# Nanobody binding at a loop-rich site on a PPPDE domain

This site on a PPPDE domain-containing protein from Herpotrichiellaceae posed a mixed chemical problem. Its loops presented methionine and isoleucine side chains beside strands bearing aromatic, polar and charged ones, so a binder had to cover greasy surface while leaving polar groups with partners.

Target sequence: MATYNVYIAEYISMPIFHNLLYIEFEPGKGRMYHVTGGHNVGWQYETREKDKIDDSIQFYGKHPKGTIAGADLQKVDQICRTVPMPRNQVLYGVPRNKDCRHWVLDALAKMEQQGVFKPSK

Starting nanobody (VHH): QVQLQESGGGLVQPGGSLRLSCAASGFTFSNYWMYWVRQAPEKGLEWVSVIDPTGSSAYYADSVKGRFTVSRDNAKNTLYLQMNSLKPEDAAQYYCAKGSSSGYGVDDDVRGQGTQVTVSS

Predicted starting complex, target first:
Amino acid sequence: MATYNVYIAEYISMPIFHNLLYIEFEPGKGRMYHVTGGHNVGWQYETREKDKIDDSIQFYGKHPKGTIAGADLQKVDQICRTVPMPRNQVLYGVPRNKDCRHWVLDALAKMEQQGVFKPSK
Amino acid sequence: QVQLQESGGGLVQPGGSLRLSCAASGFTFSNYWMYWVRQAPEKGLEWVSVIDPTGSSAYYADSVKGRFTVSRDNAKNTLYLQMNSLKPEDAAQYYCAKGSSSGYGVDDDVRGQGTQVTVSS
């Protein structure tokens, strides 16, 4: 029935801002999909319902990325659970250090590959 | 159980200075990132500053860089904001907020009741 806007949301943290996948159902209200923690404490997948995202203390902004059909919404969590946790590694002598930002991009790519996420532009 | 109490607000002329304090209790203050945010009438929350758990790294919104200094005294469980060269647009209710202990994520929005800063000629 409905289509929902898909964003990368940024939350203030250091040394980089925390990135998460945000699907908005109504203005300011939606669901977050992200990995929390870090390499020192371990990454953990989490979803969270969010009301009034603009009133959140850590909220920095959100960046539109495309849309998802309401009929496909339950697939988002299923797909996100298949996205590998970020790893620090060296590949062919070059560091490949990944964090929450890369996880979000990988999740969007996987959803697009499976026909769930429709990029804008 | 987590408590944050801001103080030090008041009425100041443009170009003046104020120093805000935030007394923290109910958590291990020295383990957490701490924030200053503000809210002017009819506006949303605006991030002002963040400081790491040790006090060694501080970051500022562009609108306050060079005029405001965040600091902390972990022995006193107190966060400070020194505000110099105050402008009318700095007038707002100022809140301190508890950030994350380590790693990336979305914390609950934990803040005090705030302290009012008024800038008038």

All structures and outcomes were computed, not measured, and each effect came from comparing predicted interfaces. Every variant was judged against the parent sequence, meaning the best design up to that point. Numbering is sequential along each chain and follows no antibody scheme.

## CDR3 and CDR1

G105R, in CDR3, was predicted to leave binding about the same and was not kept. Binder Gly105 had only grazed target His18, His34, Thr36 and Gln58. Arginine rested against Thr36 and made a backbone hydrogen bond to Gln58, so a long side chain apparently fitted but added little.

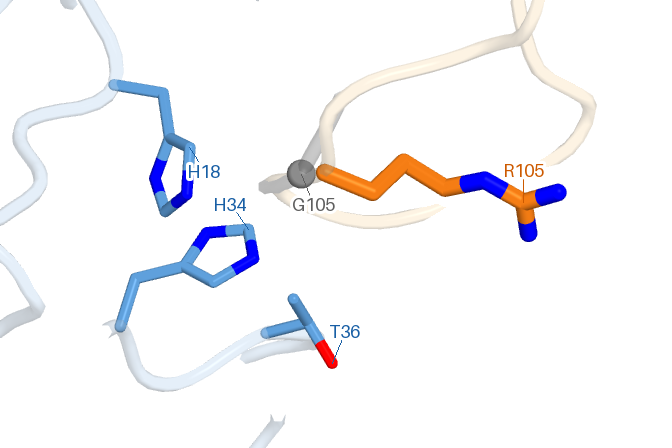
G105R beside target His18, His34 and Thr36, with the old residue in gray, the new one in orange and the target's residues in blue. Here and below, any dashes link polar atoms that lie close in one sampled model; some don't hold up in repeat predictions, and the text doesn't count them.

G105P underperformed in silico, and glycine stayed. The variant could not be placed reliably on the target. Proline restricts the backbone and lacks an amide hydrogen, either of which may have mattered where arginine had been tolerated.

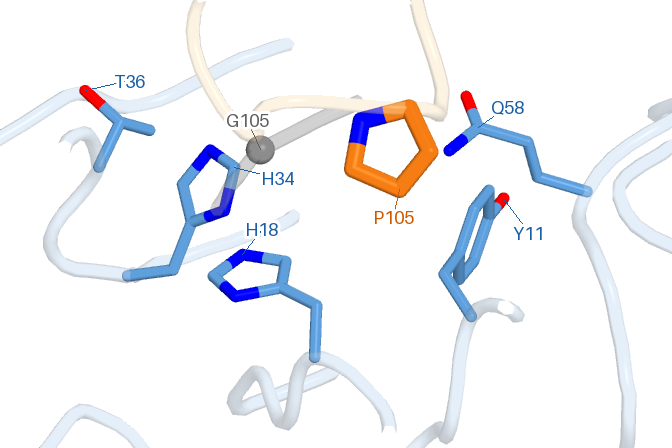
G105P laid onto the parent's pose, with target Tyr11, His18, His34, Thr36 and Gln58.

W33F+S102E was expected to enhance affinity and became the parent sequence. In CDR1, the smaller Phe33 kept tryptophan's contact with target Met14. In CDR3, Glu102 reached target Val41, where serine had lacked a consistent partner. Binder Trp47 also gained contacts with target Phe17 and Tyr60, suggesting closer seating, though neither edit could be credited alone.

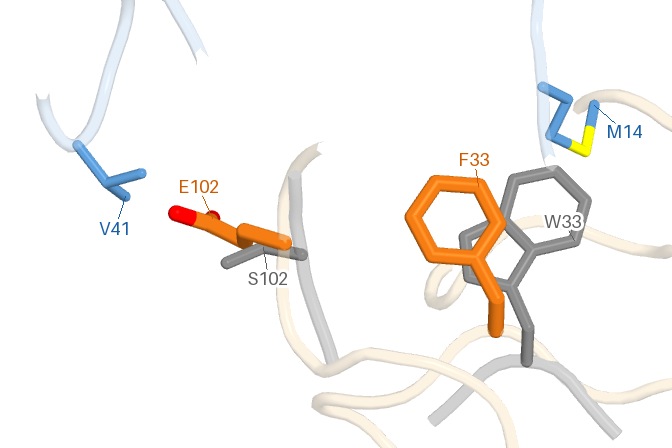
W33F+S102E with target Met14 and Val41.

Y104S+D109M gave a far poorer predicted binder, with no dependable pose, and was dropped. Binder Tyr104 had nestled among target Ser13, Met14, Ile16, His18, Trp43 and Cys100, its backbone hydrogen-bonded to that of Gly37. Binder Asp109 had hydrogen-bonded to target Ser56 and the Ile57 backbone. Serine could hardly replace the ring, nor methionine the carboxylate, so either loss may have been responsible.

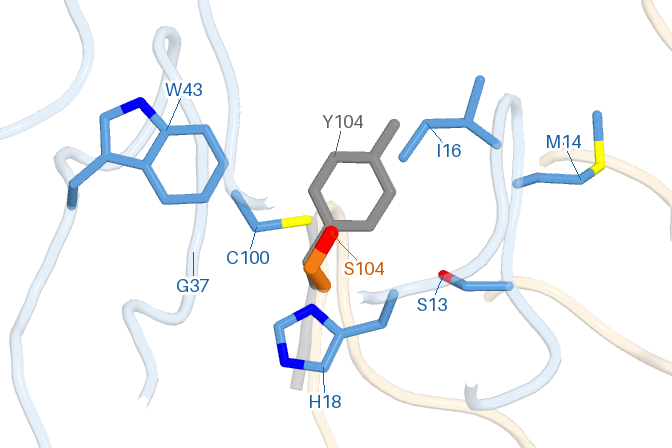
Y104S among target Ser13, Met14, Ile16, His18, Gly37, Trp43 and Cys100.

V106Y+D109W was predicted to diminish binding sharply and was discarded. Binder Val106 had fitted against target Tyr11, His34 and Arg48, with a backbone hydrogen bond to Arg48. No trustworthy complex emerged for the variant. The large rings may have crowded the interface, and tryptophan could not accept hydrogen bonds as Asp109 could.

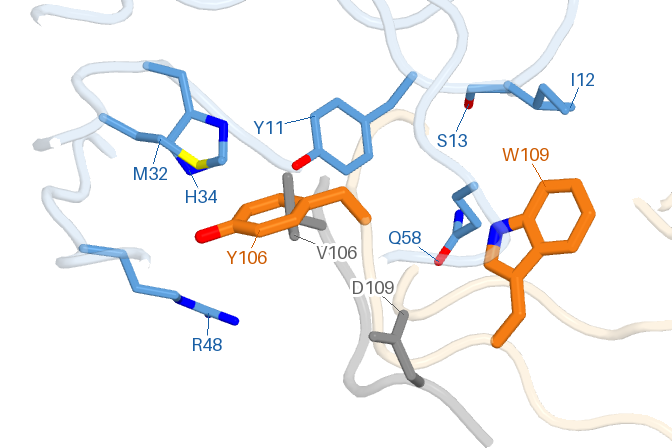
V106Y+D109W with target residues including Tyr11, Met32, His34, Arg48 and Gln58.

D107H made no appreciable difference in silico, so aspartate remained. Histidine preserved the backbone hydrogen bond to target Gln58 and also leaned on that residue, while binder Gly105 gained its own backbone bond to it. An interaction made through the main chain plausibly left the side chain free to vary.

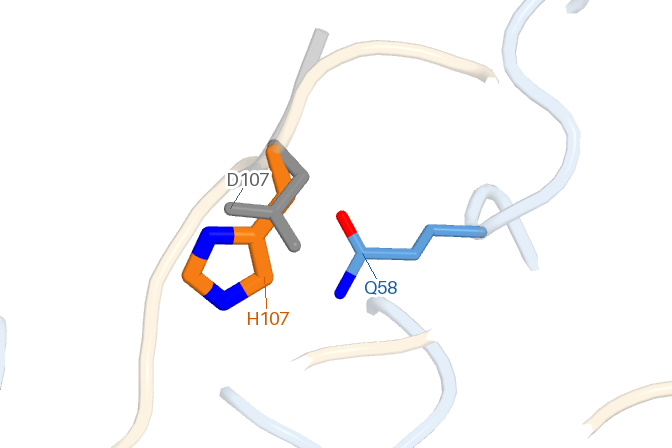
D107H next to target Gln58.

## Around the target's Ile12–His18 stretch

S57R+Y59F, both in CDR2, was expected neither to help nor to hurt and was not adopted. Binder Ser57 had skimmed target Met14, and arginine only brushed Met14 and Pro15. Binder Phe59 stayed against Met14 but lacked tyrosine's contact with Pro15. The ring seemed sufficient without its hydroxyl, at least in this pairing.

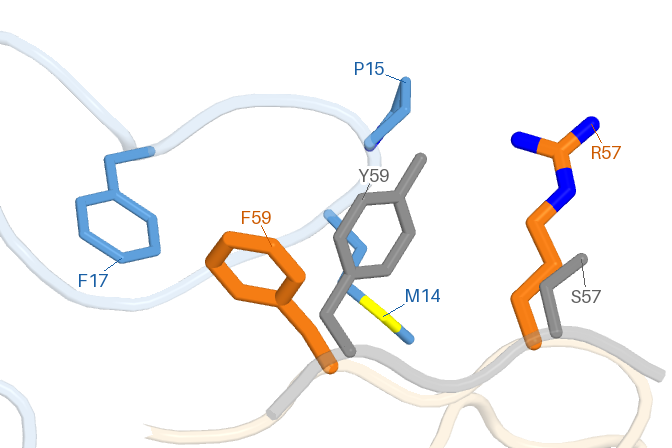
S57R+Y59F with target Met14, Pro15 and Phe17.

F33L+Y104F+G105V outperformed the parent sequence in silico and replaced it. Binder Leu33 still lay against target Met14. Binder Phe104 retained the backbone bond to target Gly37 and all of tyrosine's packing partners except Cys100, while binder Val105 touched the target as lightly as glycine had. Binder Asp109 lost its hydrogen bond to target Ser56. These contacts did not explain the gain or single out an edit.

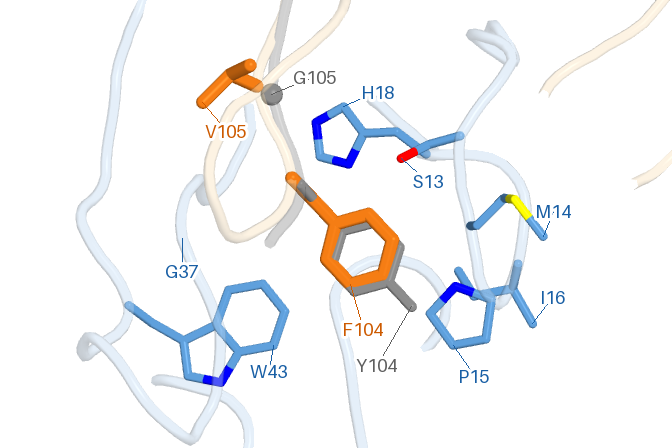
Y104F+G105V with target residues including Met14, Ile16, His18, Gly37 and Trp43.

L33H was expected to reduce affinity, and leucine was retained. Histidine still met target Met14, and hydrogen bonds even appeared from binder Glu102 to target Asn40 and from the binder's Val105 backbone to target Gln58. A polar imidazole was probably a poorer neighbor than leucine for the greasy methionine.

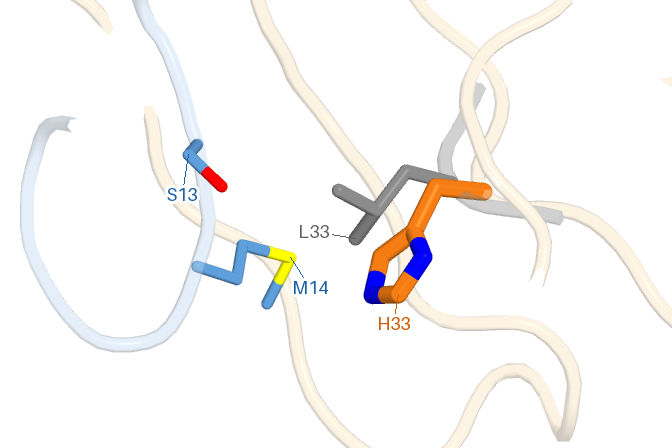
L33H beside target Ser13 and Met14.

With Y35N, in CDR1, predicted binding was essentially unchanged, and the parent sequence stood. Binder Tyr35 had pressed against target Ile12 and Gln58, hydrogen-bonding to Gln58 and the Ile12 backbone. The shorter asparagine scarcely reached either. The contacts gave no reason why so visible a loss cost so little.

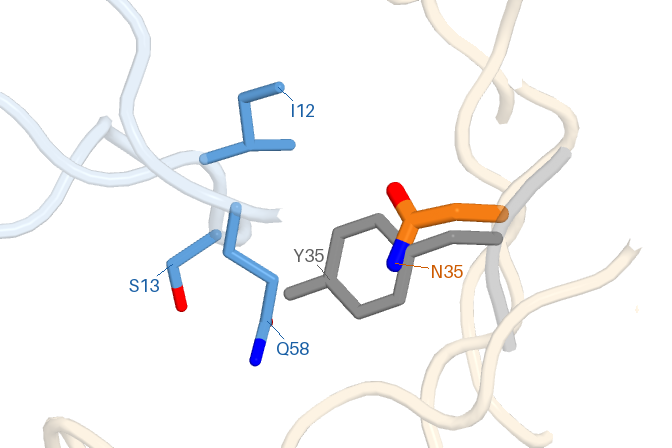
Y35N with target Ile12, Ser13 and Gln58.

G103H, in CDR3, came out level in silico and was not carried forward. Glycine had only skirted target Gly37, whereas His103 took over the backbone bond to it from binder Phe104. Binder Asp107 gained a salt bridge to target Lys50 and a hydrogen bond to Ser56, but binder Glu102 and Phe104 lost their packing against target Val41 and Ser13, respectively. Gains and losses may have cancelled.

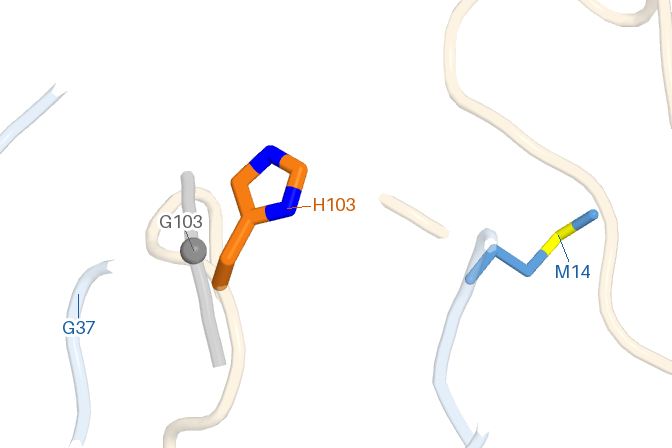
G103H near target Met14 and Gly37.

F104Y produced a better predicted binder, which became the parent sequence. The restored tyrosine shared phenylalanine's contacts with target Ser13, Ile16, His18 and Trp43 and its backbone bond to Gly37, though not the contact with Met14. The hydroxyl may have suited these partly polar surroundings, but no new hydrogen bond accounted for it. The earlier triple edit had therefore probably succeeded despite Y104F.

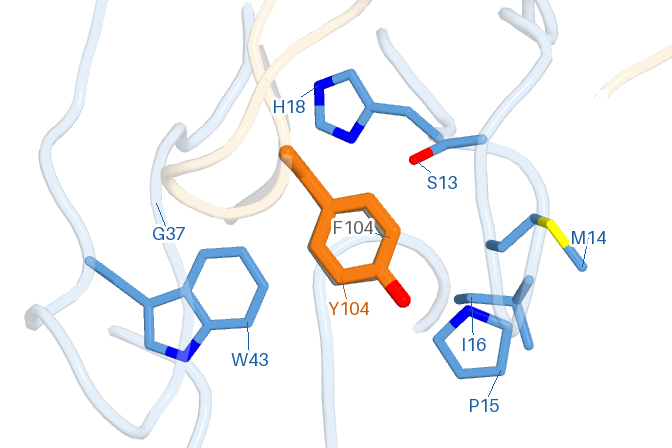
F104Y among target Ser13, Met14, Pro15, Ile16, His18, Gly37 and Trp43.

D52R, in CDR2, was expected to hurt binding and was set aside. Both side chains contacted target Met14. Binder Tyr59 lost its contact with target Phe17, while binder Asp109 regained its hydrogen bond to target Ser56. Arginine's length or opposite charge may have disturbed the way CDR2 lay over the target loop.

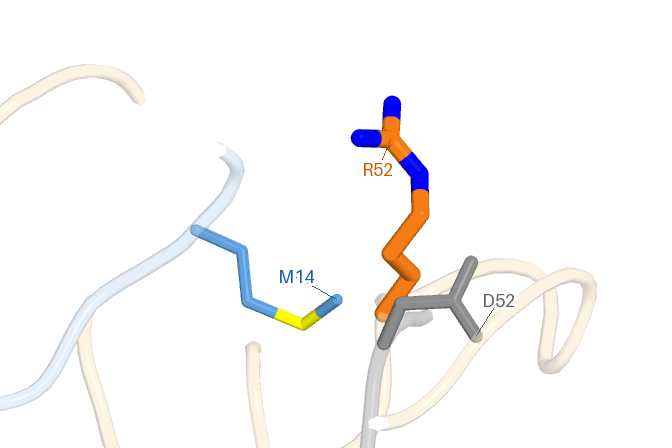
D52R beside target Met14.

## The CDR3 face and the CDR1 contact with Met14

E102I+V105G had no clear effect on predicted affinity, so Glu102 and Val105 stayed. In this parent, binder Glu102 only brushed target Gly37 and Val41, as did isoleucine. Binder position 105 remained loosely associated with target Thr36 and Gln58, with glycine also grazing His18. Neither side chain appeared to bear much of the interface.

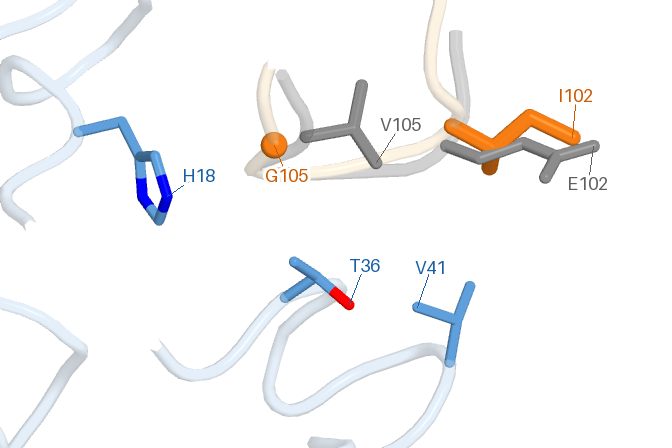
E102I+V105G with target His18, Thr36 and Val41.

L33W underperformed by a wide margin in silico and was rejected. Leucine had sat against target Met14, whereas the tryptophan variant had no reliable placement. The starting design had accommodated tryptophan here, so its bulk may have become harder to fit alongside the edits since kept in CDR3.

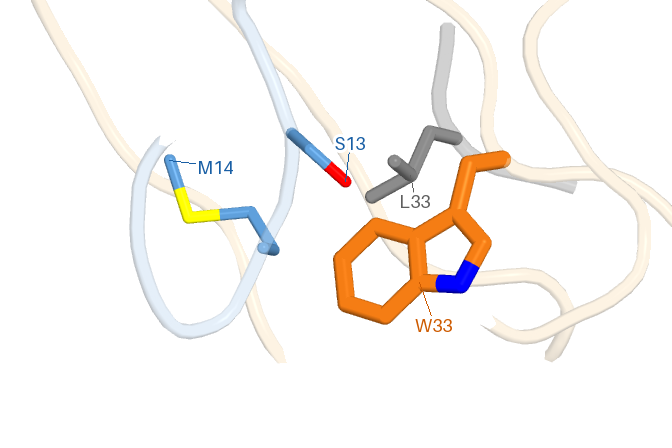
L33W beside target Ser13 and Met14.

Y104V was expected to reduce affinity greatly, and tyrosine stayed. Valine held on to target His18 alone, giving up Ser13, Ile16, Trp43 and the backbone bond to Gly37. A new salt bridge from binder Asp107 to target Arg48 did not compensate. This single edit suggested that hydrophobicity was not enough at position 104 without the reach and flat face of a ring.

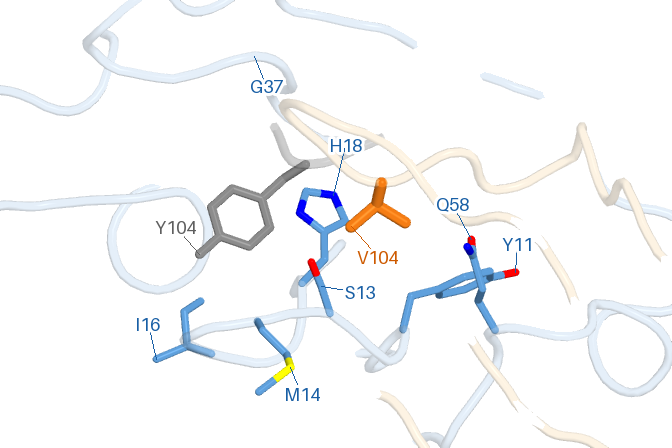
Y104V with target residues including Ser13, Ile16, His18 and Gly37.

L33I was predicted to boost binding and entered the parent sequence. Both isomers contacted target Met14, and the differences lay elsewhere. Binder Tyr35, Leu45 and Tyr95 closed around target Ile57, while Tyr35 lost its hydrogen bonds to target Ile12 and Gln58, and binder Tyr59 left target Phe17. Branching nearer the backbone may have let the nanobody settle with more hydrophobic surface covered.

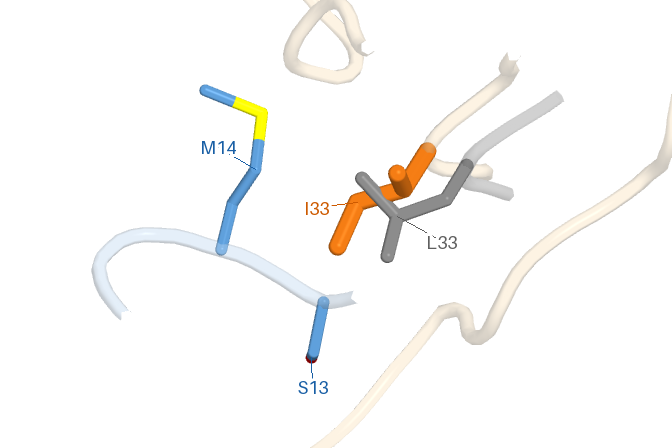
L33I beside target Ser13 and Met14.

S57R+E102K+V106L roughly matched the parent sequence in silico and was not kept. Binder Arg57 and Lys102 stayed at the fringe, near target Met14 and Val41 respectively, which may be why their positive charges were tolerated. Binder Leu106 preserved valine's contacts and added target Leu20, and binder Ile33 picked up target Ser13, without a net predicted benefit.

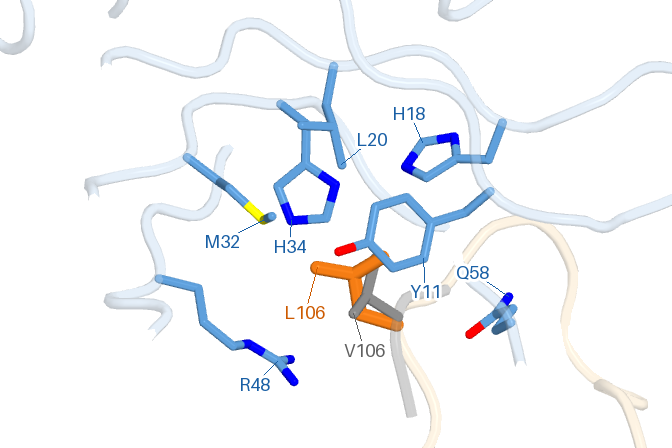
V106L with target residues including Tyr11, Leu20, His34 and Arg48.

## The whole interface

The best design overall was the L33I variant, which differed from the start by W33I+S102E+G105V. It was a far better predicted binder than the starting nanobody, and its interface was modelled with confidence.

Final sequence: QVQLQESGGGLVQPGGSLRLSCAASGFTFSNYIMYWVRQAPEKGLEWVSVIDPTGSSAYYADSVKGRFTVSRDNAKNTLYLQMNSLKPEDAAQYYCAKGSSEGYVVDDDVRGQGTQVTVSS

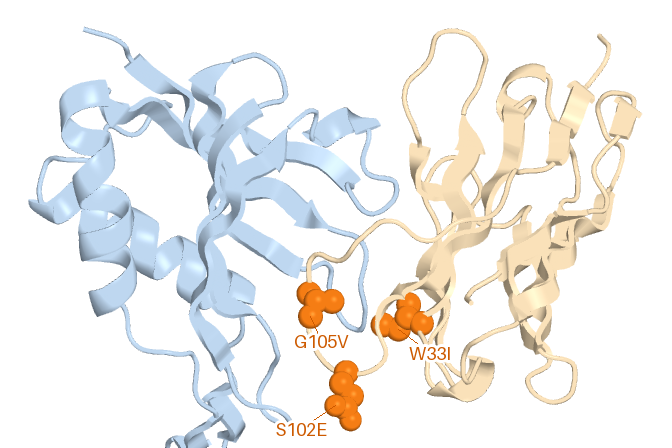
The final complex, with the target in pale blue, the binder in pale orange and side chains that differ from the start as orange spheres.

The predictions favored an aromatic anchor at binder position 104, lying among target Ser13, Ile16, His18 and Trp43 with its backbone paired to Gly37. Tyrosine was preferred to phenylalanine. At binder position 33 they favored a medium-sized aliphatic side chain against target Met14, isoleucine ahead of leucine, with binder Val50, Asp52 and Tyr59 surrounding the same methionine.

Valine or leucine suited binder position 106, facing target Tyr11, His34 and Arg48. Binder Asp109 hydrogen-bonded to target Ser56 and Ile57 and seemed worth keeping, although it was never edited alone. The framework also supplied contacts, untested by edits: binder Val37, Leu45, Tyr95 and Arg111 gathered around target Ile57, and binder Trp47 covered target Ile12, Phe17 and Tyr60. Binder positions 35, 57, 102, 103 and 107 tolerated the replacements tried.

The predictions disfavored a small residue at binder position 104, histidine or tryptophan at 33, arginine at 52, proline at 105, and large aromatics at 106 and 109 together. Overall, they favored well-fitted aromatic and aliphatic side chains over extra hydrogen bonds or salt bridges.